Mutating an antibody against a fibronectin type III domain

The target, a fibronectin type III domain-containing protein from Bacillaceae: TDLRNRGKQQVNSLTKKLLPDAPAGLTAGTPTATSVSLSWEAVTHESGISEYRIYQDGVQVGTSATSSYQVTGLTAETTYNFEVTTVSQGIESNKSVAVSVTTAAA

The starting antibody Fv: VH: EVQLVESGAEVKKPGSSVKVSCKASGGTSSDYMITWVRQAPGQGLEWVGGFHSLAGVTNYAQKFQGRVTITADESTSTAYMELTSLTSEDTAVYYCARRSLSSGESDEPWGQGTLVTVSS VL: DIQLTQSPSSLSASVGDRVTITCQASQDVRKYLNWYQQKPGKAPNLLIYDASNLQTGVPSRFRGSGSGTDFTFTISSLQPEDIATYYCQQRQAIPFTFGQGTRLEIK

Backbone model:
């Protein structure tokens, strides 16, 4: 019946309203052989945000309370893909557009 | 309220450099982004680059890469944009804008603009 | 780079008219599109951020809508002080490009 479809639509609408936006404007600074600084546009949400999560090649490597993060422990002359998410009220956003970074020579 | 005041108009010769300043006053925070935008006479707005204060990251439009440097002096609340190897195509008004990176902030003051004229 | 194309490039309208300006992005910018007003001889002024949010202090006759690649800016009842050039700007990805602008004149 339509009740199941109406319930799915209401849940999807509520989830979309609660889901924070993925960060925009993800940018990497000039990398070193072992590190790179990331920055992005701060995300707003009615319930506020609690943290950003940083992913390196799909694996979470850190969190940040602000719109930046320094990734460390990287290998020289290696290409990494970074993505960032926003968390609000325990709900994690989709991942941002990735930024590709190749570290410098040692 | 944050207000931005830019340095005065400049007349430059081709091949030289210009450094425009953008001083912020009133209630500034350490979490901000500075944006530089230029506008040639009778033309539209062109994004030059920006500076993200927390990460210390600068970013530039590709056409300016290698010729522009954006810096900030936190002790004087002043941002700078330096453009080198000037040509007549760089004649424009250069604006700075500042936006807080704190959540819930949408305010974006702009400077009054700095006319840079490049002529021989 | 994400190119933004505004339509029309210019228009004339009478006081009280409804004015509509569109902005089309070459790539998906989600909601991250701003609208600016620039009056002659002045710096740009932010009117609408993130597609549809009215900046504090901006009159309610200004409205923005859209998402993805197609965006609309509307003035519901044109006032004499609305003579300006209007620009869209995307903030989805560096460089944060602007549209070419729409010059609005009063008949």
């Amino acid at each position: 019946t339509d009740l199941r479809n109406r319930g799915k639509q209401q849940v999807n609408s509520l989830t979309k309203k609660l889901l924070p936006d993925a960060p925009a404007g993800l940018t990497a600074g000039t990398p070193t052989a072992t590190s790179v600084s990331l920055s992005w546009e701060a995300v707003t949400h009615e319930s506020g945000i609690s943290e950003y999560r940083i992913y390196q090649d799909g694996v979470q490597v850190g969190t940040s309370a602000t719109s930046s993060y320094q990734v460390t422990g990287l290998t020289a002359e290696t290409t990494y893909n970074f993505e960032v998410t926003t968390v609000s009220q325990g709900i994690e956003s989709n991942k941002s557009v990735a930024v590709s970074v190749t570290t410098a020579a040692a | 309220e944050v207000q931005l005041v830019e340095s005065g108009a400049e007349v430059k010769k081709p091949g030289s450099s210009v450094k425009v300043s953008c001083k912020a006053s009133g209630g500034t925070s350490s979490d901000y982004m500075i944006t530089w935008v230029r506008q040639a006479p009778g033309q539209g707005l062109e994004w030059v680059g920006g500076f993200h204060s927390l990460a210390g990251v600068t970013n530039y439009a590709q056409k300016f890469q290698g010729r522009v440097t954006i810096t900030a002096d936190e002790s004087t609340s002043t941002a700078y944009m330096e453009l080198t190897s000037l040509t007549s195509e760089d004649t424009a008004v250069y604006y700075c804008a500042r936006r807080s990176l704190s959540s819930g902030e949408s305010d974006e003051p702009w400077g009054q603009g700095t006319l840079v004229t490049v002529s021989s | 780079d994400i190119q933004l194309t505004q339509s029309p490039s210019s228009l004339s309208a009478s006081v009280g008219d409804r004015v509509t300006i569109t902005c089309q992005a070459s790539q998906d910018v989600r909601k991250y599109l701003n609208w600016y007003q620039q009056k002659p001889g002045k710096a740009p002024n932010l009117l609408i951020y993130d597609a549809s949010n009215l900046q504090t202090g901006v009159p309610s006759r200004f409205r923005g809508s859209g998402s993805g690649t197609d965006f609309t800016f509307t003035i519901s009842s044109l006032q004499p002080e609305d003579i300006a050039t209007y620009y869209c700007q995307q903030r989805q990805a560096i460089p944060f490009t602007f549209g070419q602008g729409t010059r609005l004149e009063i008949k």

The site spans the target's loop residues Asp21 to Gly29, Trp40 to Thr44, Thr66 and Ser67, plus strand residues Ser37 to Ser39 and Ser68. Antibody residues always carry VH or VL, and all others belong to the target. Numbering is sequential along each chain.

All structures and binding changes here are computed, not measured in the lab. Each variant is compared with the baseline, the best design so far.

Q: In CDR-H2, VH Leu54 rests on Thr66 and VH Asn59 on Thr27. What does putting isoleucine and glutamate in their respective places do to the predicted strength of the complex?

A: It weakens it, and no reliable pose emerges. Added negative charge may suit this acidic site poorly, but either mutation could be responsible.

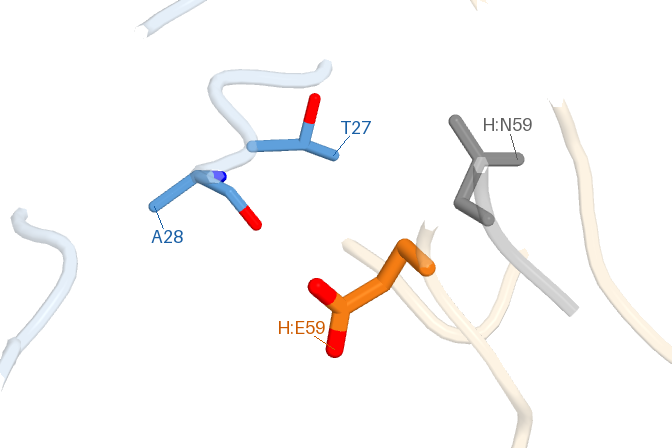
Glutamate in place of VH Asn59 near Thr27 and Ala28, with old side chains gray, new ones orange and target residues blue in all close-ups. Only one of the repeated predictions is pictured each time, with dashes for its possible hydrogen bonds; the text goes by what most predictions agree on, which may be fewer bonds.

Q: In CDR-L3, VL Gln92 makes a backbone hydrogen bond with Gly25, and VL Phe96 lies against Gly25 and Glu41. Is predicted binding preserved with asparagine and serine in their respective places?

A: Preserved and improved, so this becomes the baseline. VL Asn92 keeps the backbone bond, while VL Ser96 makes no lasting contact. VL Arg91 gains a salt bridge with Glu41 and VL Ile94 meets Gly25, perhaps because removing the ring makes room.

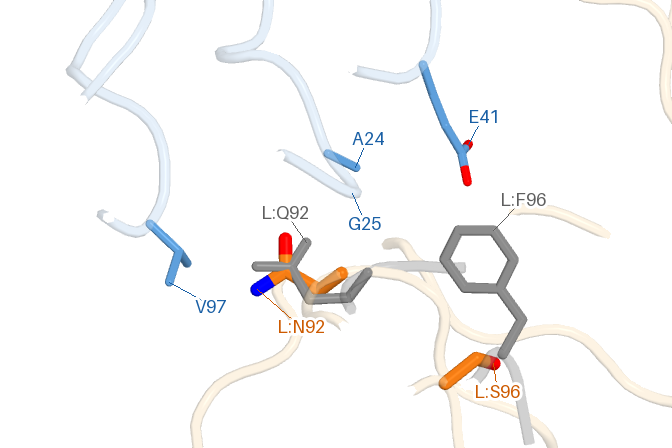
Asparagine in place of VL Gln92 and serine in place of VL Phe96, with Ala24, Gly25, Glu41 and Val97.

Q: VL Tyr32, in CDR-L1, hydrogen-bonds to Asp21 and touches Ala24, and VL Asn92 holds the Gly25 backbone. With phenylalanine and serine in their respective places, is predicted affinity lost or gained?

A: Much is lost, and the pose becomes uncertain. Phenylalanine lacks the hydroxyl that bonds to Asp21, but its effect cannot be separated from serine's.

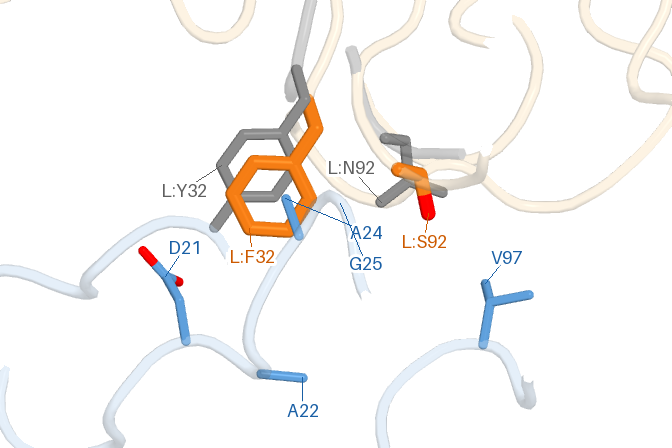
Phenylalanine in place of VL Tyr32 and serine in place of VL Asn92, with Asp21, Ala22, Ala24, Gly25 and Val97.

Q: VL Arg91 lies against Glu41 and forms a salt bridge with it. Is glutamate in its place a predicted improvement or regression?

A: A large regression, with no dependable pose. This lone mutation reverses the charge, probably turning attraction to Glu41 into repulsion.

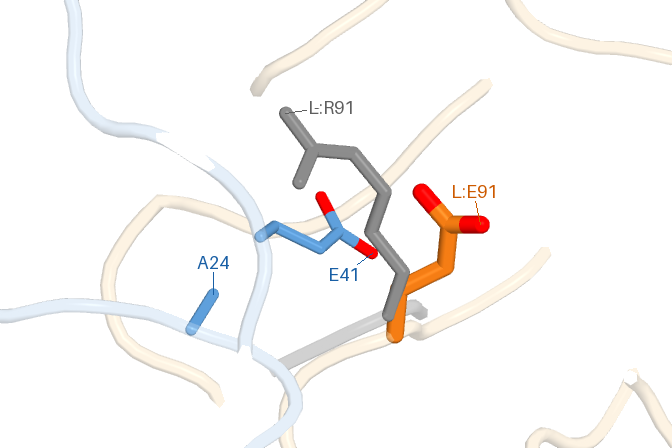
Glutamate in place of VL Arg91, laid onto the baseline's pose, with Ala24 and Glu41.

Q: VH Ser103 grazes Val43 and Thr44, VL Arg30 hydrogen-bonds to the backbone of Ala22 and Pro23, and VL Arg91 pairs with Glu41. What would you anticipate from arginine, glycine and tyrosine in their respective places?

A: A steep predicted decline, without a settled pose. Removing two arginines that grip the target is a plausible cause, though the new one in CDR-H3 may also contribute.

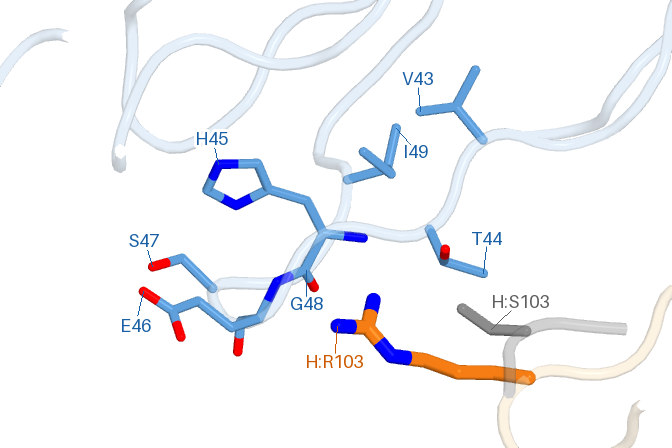
Arginine in place of VH Ser103, laid onto the baseline's pose, with target residues Val43 to Ile49.

Q: VH Thr58 brushes Ala28, and VL Tyr32 contacts Asp21 and Ala24. Does valine in place of both make a better predicted binder?

A: Yes, and both mutations enter the baseline. VH Val58 still only brushes Ala28, while VL Val32 keeps Ala24 and gives up the Asp21 hydrogen bond. The contacts do not explain the gain.

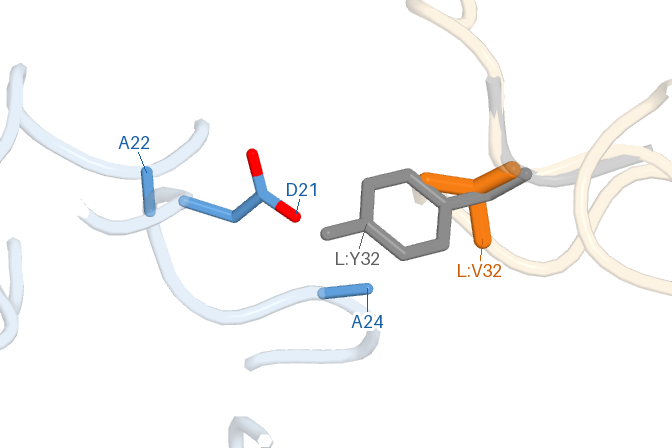
Valine in place of VL Tyr32, with Asp21, Ala22 and Ala24.

Q: VH Leu54 now rests on Ser67, and VL Val32 on Ala24. What do phenylalanine and isoleucine in their respective places do to the modelled strength of the complex?

A: They weaken it greatly. VH Phe54 lies on Thr66 and Ser68, and VL Ile32 stays on Ala24. VH His52 loses its packing on Ser67, as does VL Arg91 on Glu41, so the extra bulk may shift the fit.

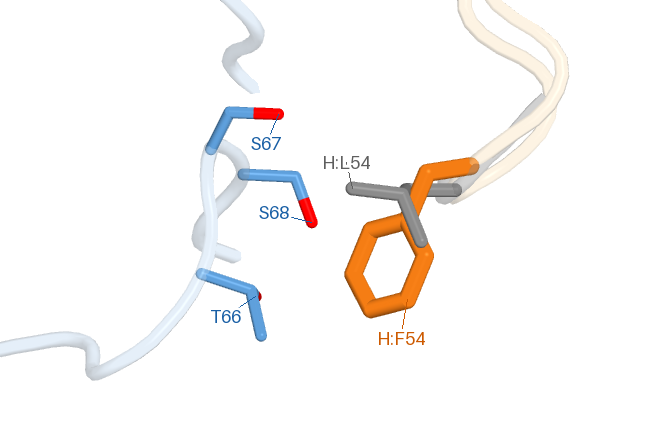
Phenylalanine in place of VH Leu54, with Thr66, Ser67 and Ser68.

Q: VL Arg30 bonds to the backbone of Ala22 and Pro23, and VL Ile94 sits against Gly25. Is predicted binding preserved with valine and leucine in their respective places?

A: No, it is sharply reduced, and the pose is unresolved. Valine's side chain cannot hydrogen-bond, and leucine's different branching may also matter.

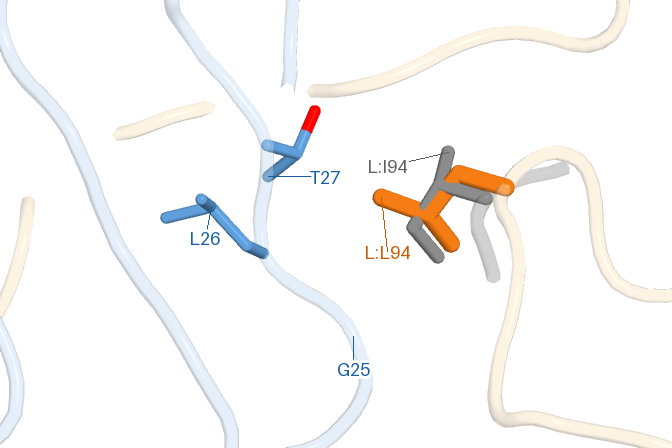
Leucine in place of VL Ile94, laid onto the baseline's pose, with Gly25, Leu26 and Thr27.

Q: VH Val57 nestles against Gly29, Ser37 and Ser39, while VL Arg30 holds Ala22 and Pro23. With threonine and valine in their respective places, does predicted affinity fall or rise?

A: It falls a long way, again without a reliable pose. Every variant lacking VL Arg30 fares this way, which suggests its backbone bonds matter, although it is never mutated alone.

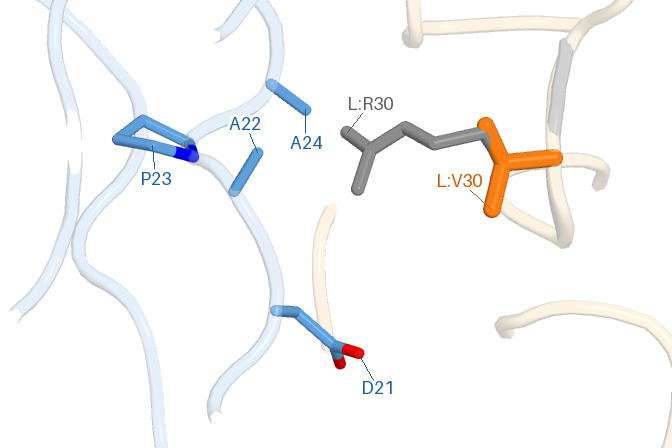
Valine in place of VL Arg30, laid onto the baseline's pose, with Asp21, Ala22, Pro23 and Ala24.

Q: VH Leu101, in CDR-H3, makes only glancing contact with Ala42 and Ser67. Is serine in its place an improvement or a regression in predicted binding?

A: An improvement, and it joins the baseline. VH Ser101 just grazes Ala42. No new contact explains the gain, but a small polar residue may suit this edge better than a loosely packed hydrophobic one.

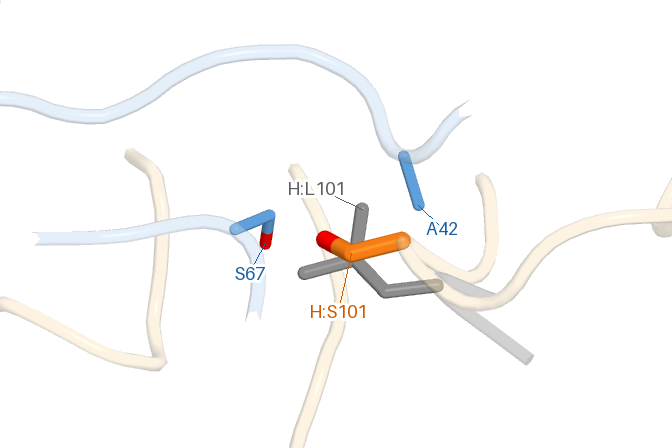
Serine in place of VH Leu101, with Ala42 and Ser67.

Q: VL Val32 rests on Ala24. What would you anticipate from tyrosine in its place?

A: A decline in predicted binding. Tyrosine keeps Ala24 and restores the Asp21 hydrogen bond, so the contacts do not account for the loss. An extra hydrogen bond is no guarantee of a gain.

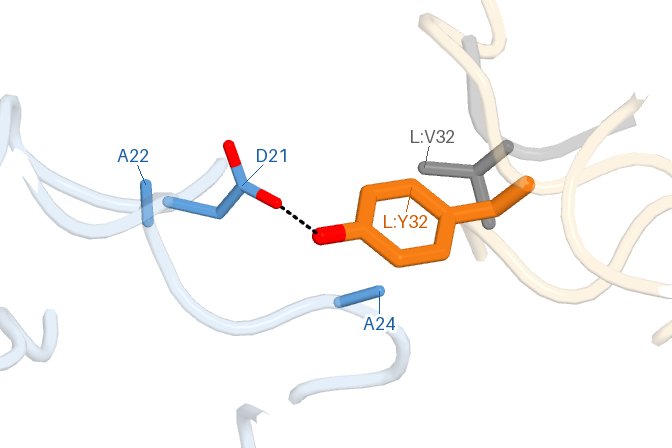
Tyrosine in place of VL Val32, with Asp21, Ala22 and Ala24.

Q: VH Ser103 and VL Ser96 have no lasting target contact, and VL Val32 touches Ala24. Do glycine, arginine and tyrosine in their respective places make a better predicted binder?

A: Yes, and all three enter the baseline. VL Arg96 forms a salt bridge with Glu41, VL Tyr32 contacts Asp21 and Ala24, and VH Gly103 makes no firm contact. VH His52 gains a hydrogen bond to Ser39, though VH Glu105 now sits near the like-charged Glu41. Since tyrosine alone is unfavorable, the gain seems to need one or both of the other mutations, most plausibly the arginine.

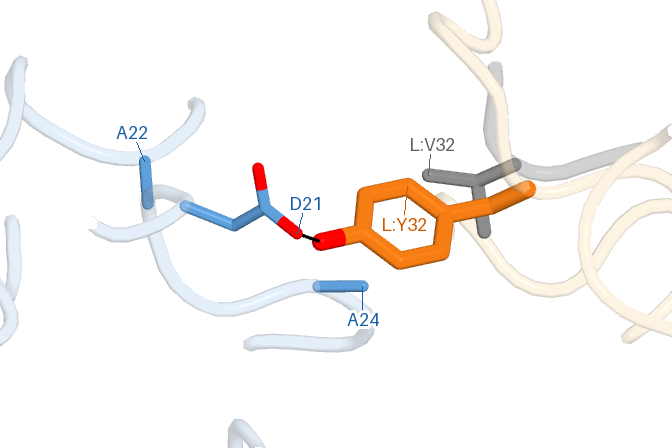
Tyrosine in place of VL Val32, shown in this variant with Asp21, Ala22 and Ala24.

Q: VL Asn92 bonds to the Gly25 backbone, and VL Ile94 covers Gly25 and Thr27. What do histidine and serine in their respective places do to the predicted strength of the complex?

A: They weaken it. VL His92 keeps the bond and reaches Val97, but VL Ser94 only skims the loop. VL Arg30 trades the backbone of Ala22 and Pro23 for that of Lys95, and VH Asn59 loses a hydrogen bond to Thr27. Thinner packing may let the antibody slip.

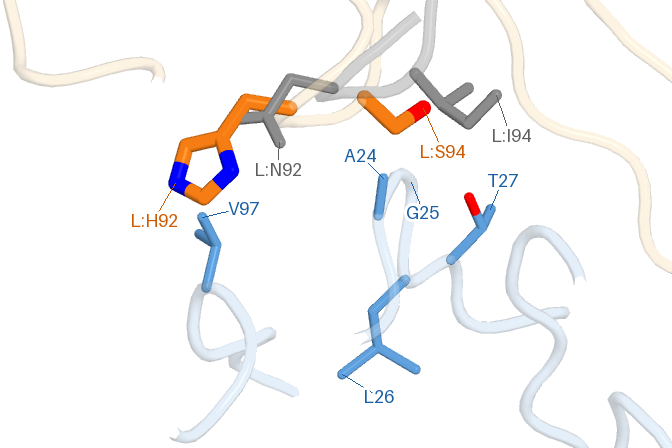
Histidine in place of VL Asn92 and serine in place of VL Ile94, with Ala24 to Thr27 and Val97.

Q: VH Leu54 rests on Thr66, and VL Arg96 pairs with Glu41. Is predicted binding preserved with proline and methionine in their respective places?

A: No, it is reduced. VH Pro54 has no stable contact, and the uncharged VL Met96 hardly reaches Glu41. Either the lost packing or the lost salt bridge could be the reason.

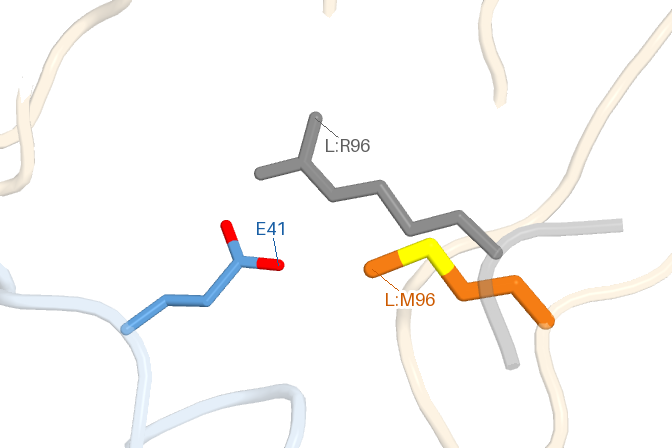
Methionine in place of VL Arg96, with Glu41.

Q: VH His52 hydrogen-bonds to Ser39 and touches Ser67, and VH Val57 fits against Gly29, Ser37 and Ser39. With leucine and phenylalanine in their respective places, is predicted affinity lost or gained?

A: It is lost. VH Phe57 extends to Ala28 and Leu38, but VH Leu52 leaves the serines for Glu41, and VL Tyr32 loses its bond to Asp21. Broader nonpolar contact apparently cannot make up for these hydrogen bonds.

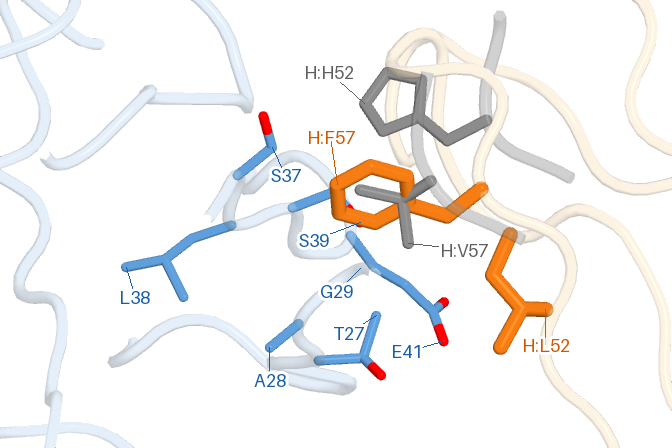
Leucine in place of VH His52 and phenylalanine in place of VH Val57, with Thr27 to Gly29, Ser37 to Ser39 and Glu41.

Q: VH Val57 lies on Gly29, Ser37 and Ser39, and VL Ile94 on Gly25 and Thr27. Are lysine and serine in their respective places a predicted improvement or regression?

A: A large regression. VH Lys57 hydrogen-bonds to Ser37 and VL Ser94 to Thr27, but each covers less of the target, and VH His52 and VH Asn59 lose their bonds to Ser39 and Thr27. These flat patches seem to prefer compact hydrophobic partners.

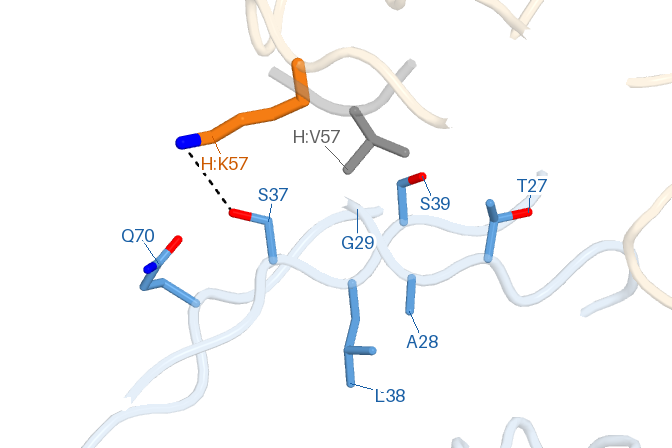
Lysine in place of VH Val57, with Thr27 to Gly29, Ser37 to Ser39 and Gln70.

Q: VH Ser102 grazes Ala42, and VL Tyr32 contacts Asp21 and Ala24. What would you anticipate from threonine in place of both?

A: A steep predicted decline. VH Thr102 remains peripheral, VL Thr32 touches only Ala24, and VL Lys31 loses its salt bridge with Asp21. Leaving Asp21 without both partners may be the cost. Small size alone is an unlikely explanation, since valine does well here in an earlier baseline.

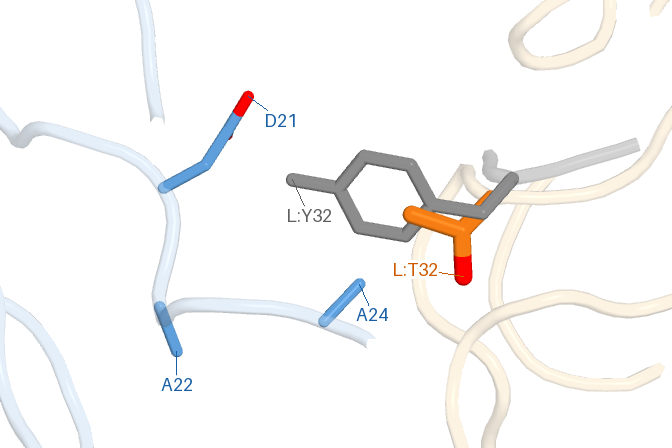
Threonine in place of VL Tyr32, with Asp21, Ala22 and Ala24.

The best design overall is the last baseline: VH: EVQLVESGAEVKKPGSSVKVSCKASGGTSSDYMITWVRQAPGQGLEWVGGFHSLAGVVNYAQKFQGRVTITADESTSTAYMELTSLTSEDTAVYYCARRSSSGGESDEPWGQGTLVTVSS VL: DIQLTQSPSSLSASVGDRVTITCQASQDVRKYLNWYQQKPGKAPNLLIYDASNLQTGVPSRFRGSGSGTDFTFTISSLQPEDIATYYCQQRNAIPRTFGQGTRLEIK

It differs from the start by VH Val58, VH Ser101, VH Gly103, VL Asn92 and VL Arg96. Its predicted binding is far better, and its interface is modelled with confidence.

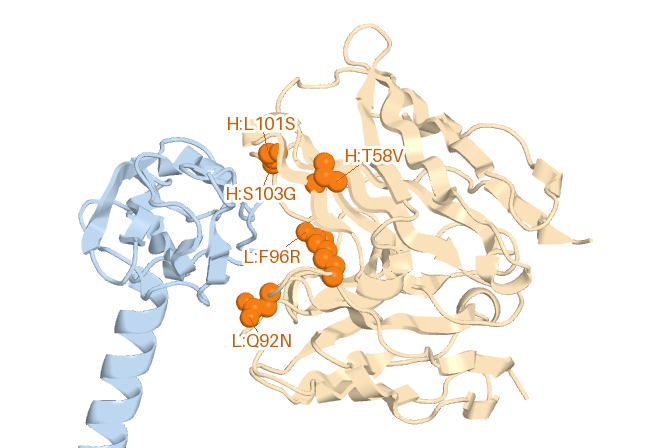
The whole final complex, with the target pale blue, the antibody pale orange and side chains that differ from the start as orange spheres.

The predictions favor positive charge facing the target's acids: VH Arg99, VL Arg91 and VL Arg96 around Glu41, and VL Lys31 at Asp21. They favor hydrogen bonds from VL Arg30 to the backbone of Ala22 and Pro23, from the VL Asn92 backbone to Gly25, from VH His52 to Ser39 and from VH Asn59 to Thr27. Aliphatic side chains suit VH Leu54, VH Val57 and VL Ile94, while small ones suit the CDR-H3 edge. The choice between valine and tyrosine at VL position 32 may depend on the other residues present.

The clearest thing to avoid is an acid at VL position 91. Evidence from combined mutations also argues against removing VL Arg30, placing aromatic bulk at VH positions 54 and 57, or making VH position 57 and VL position 94 polar.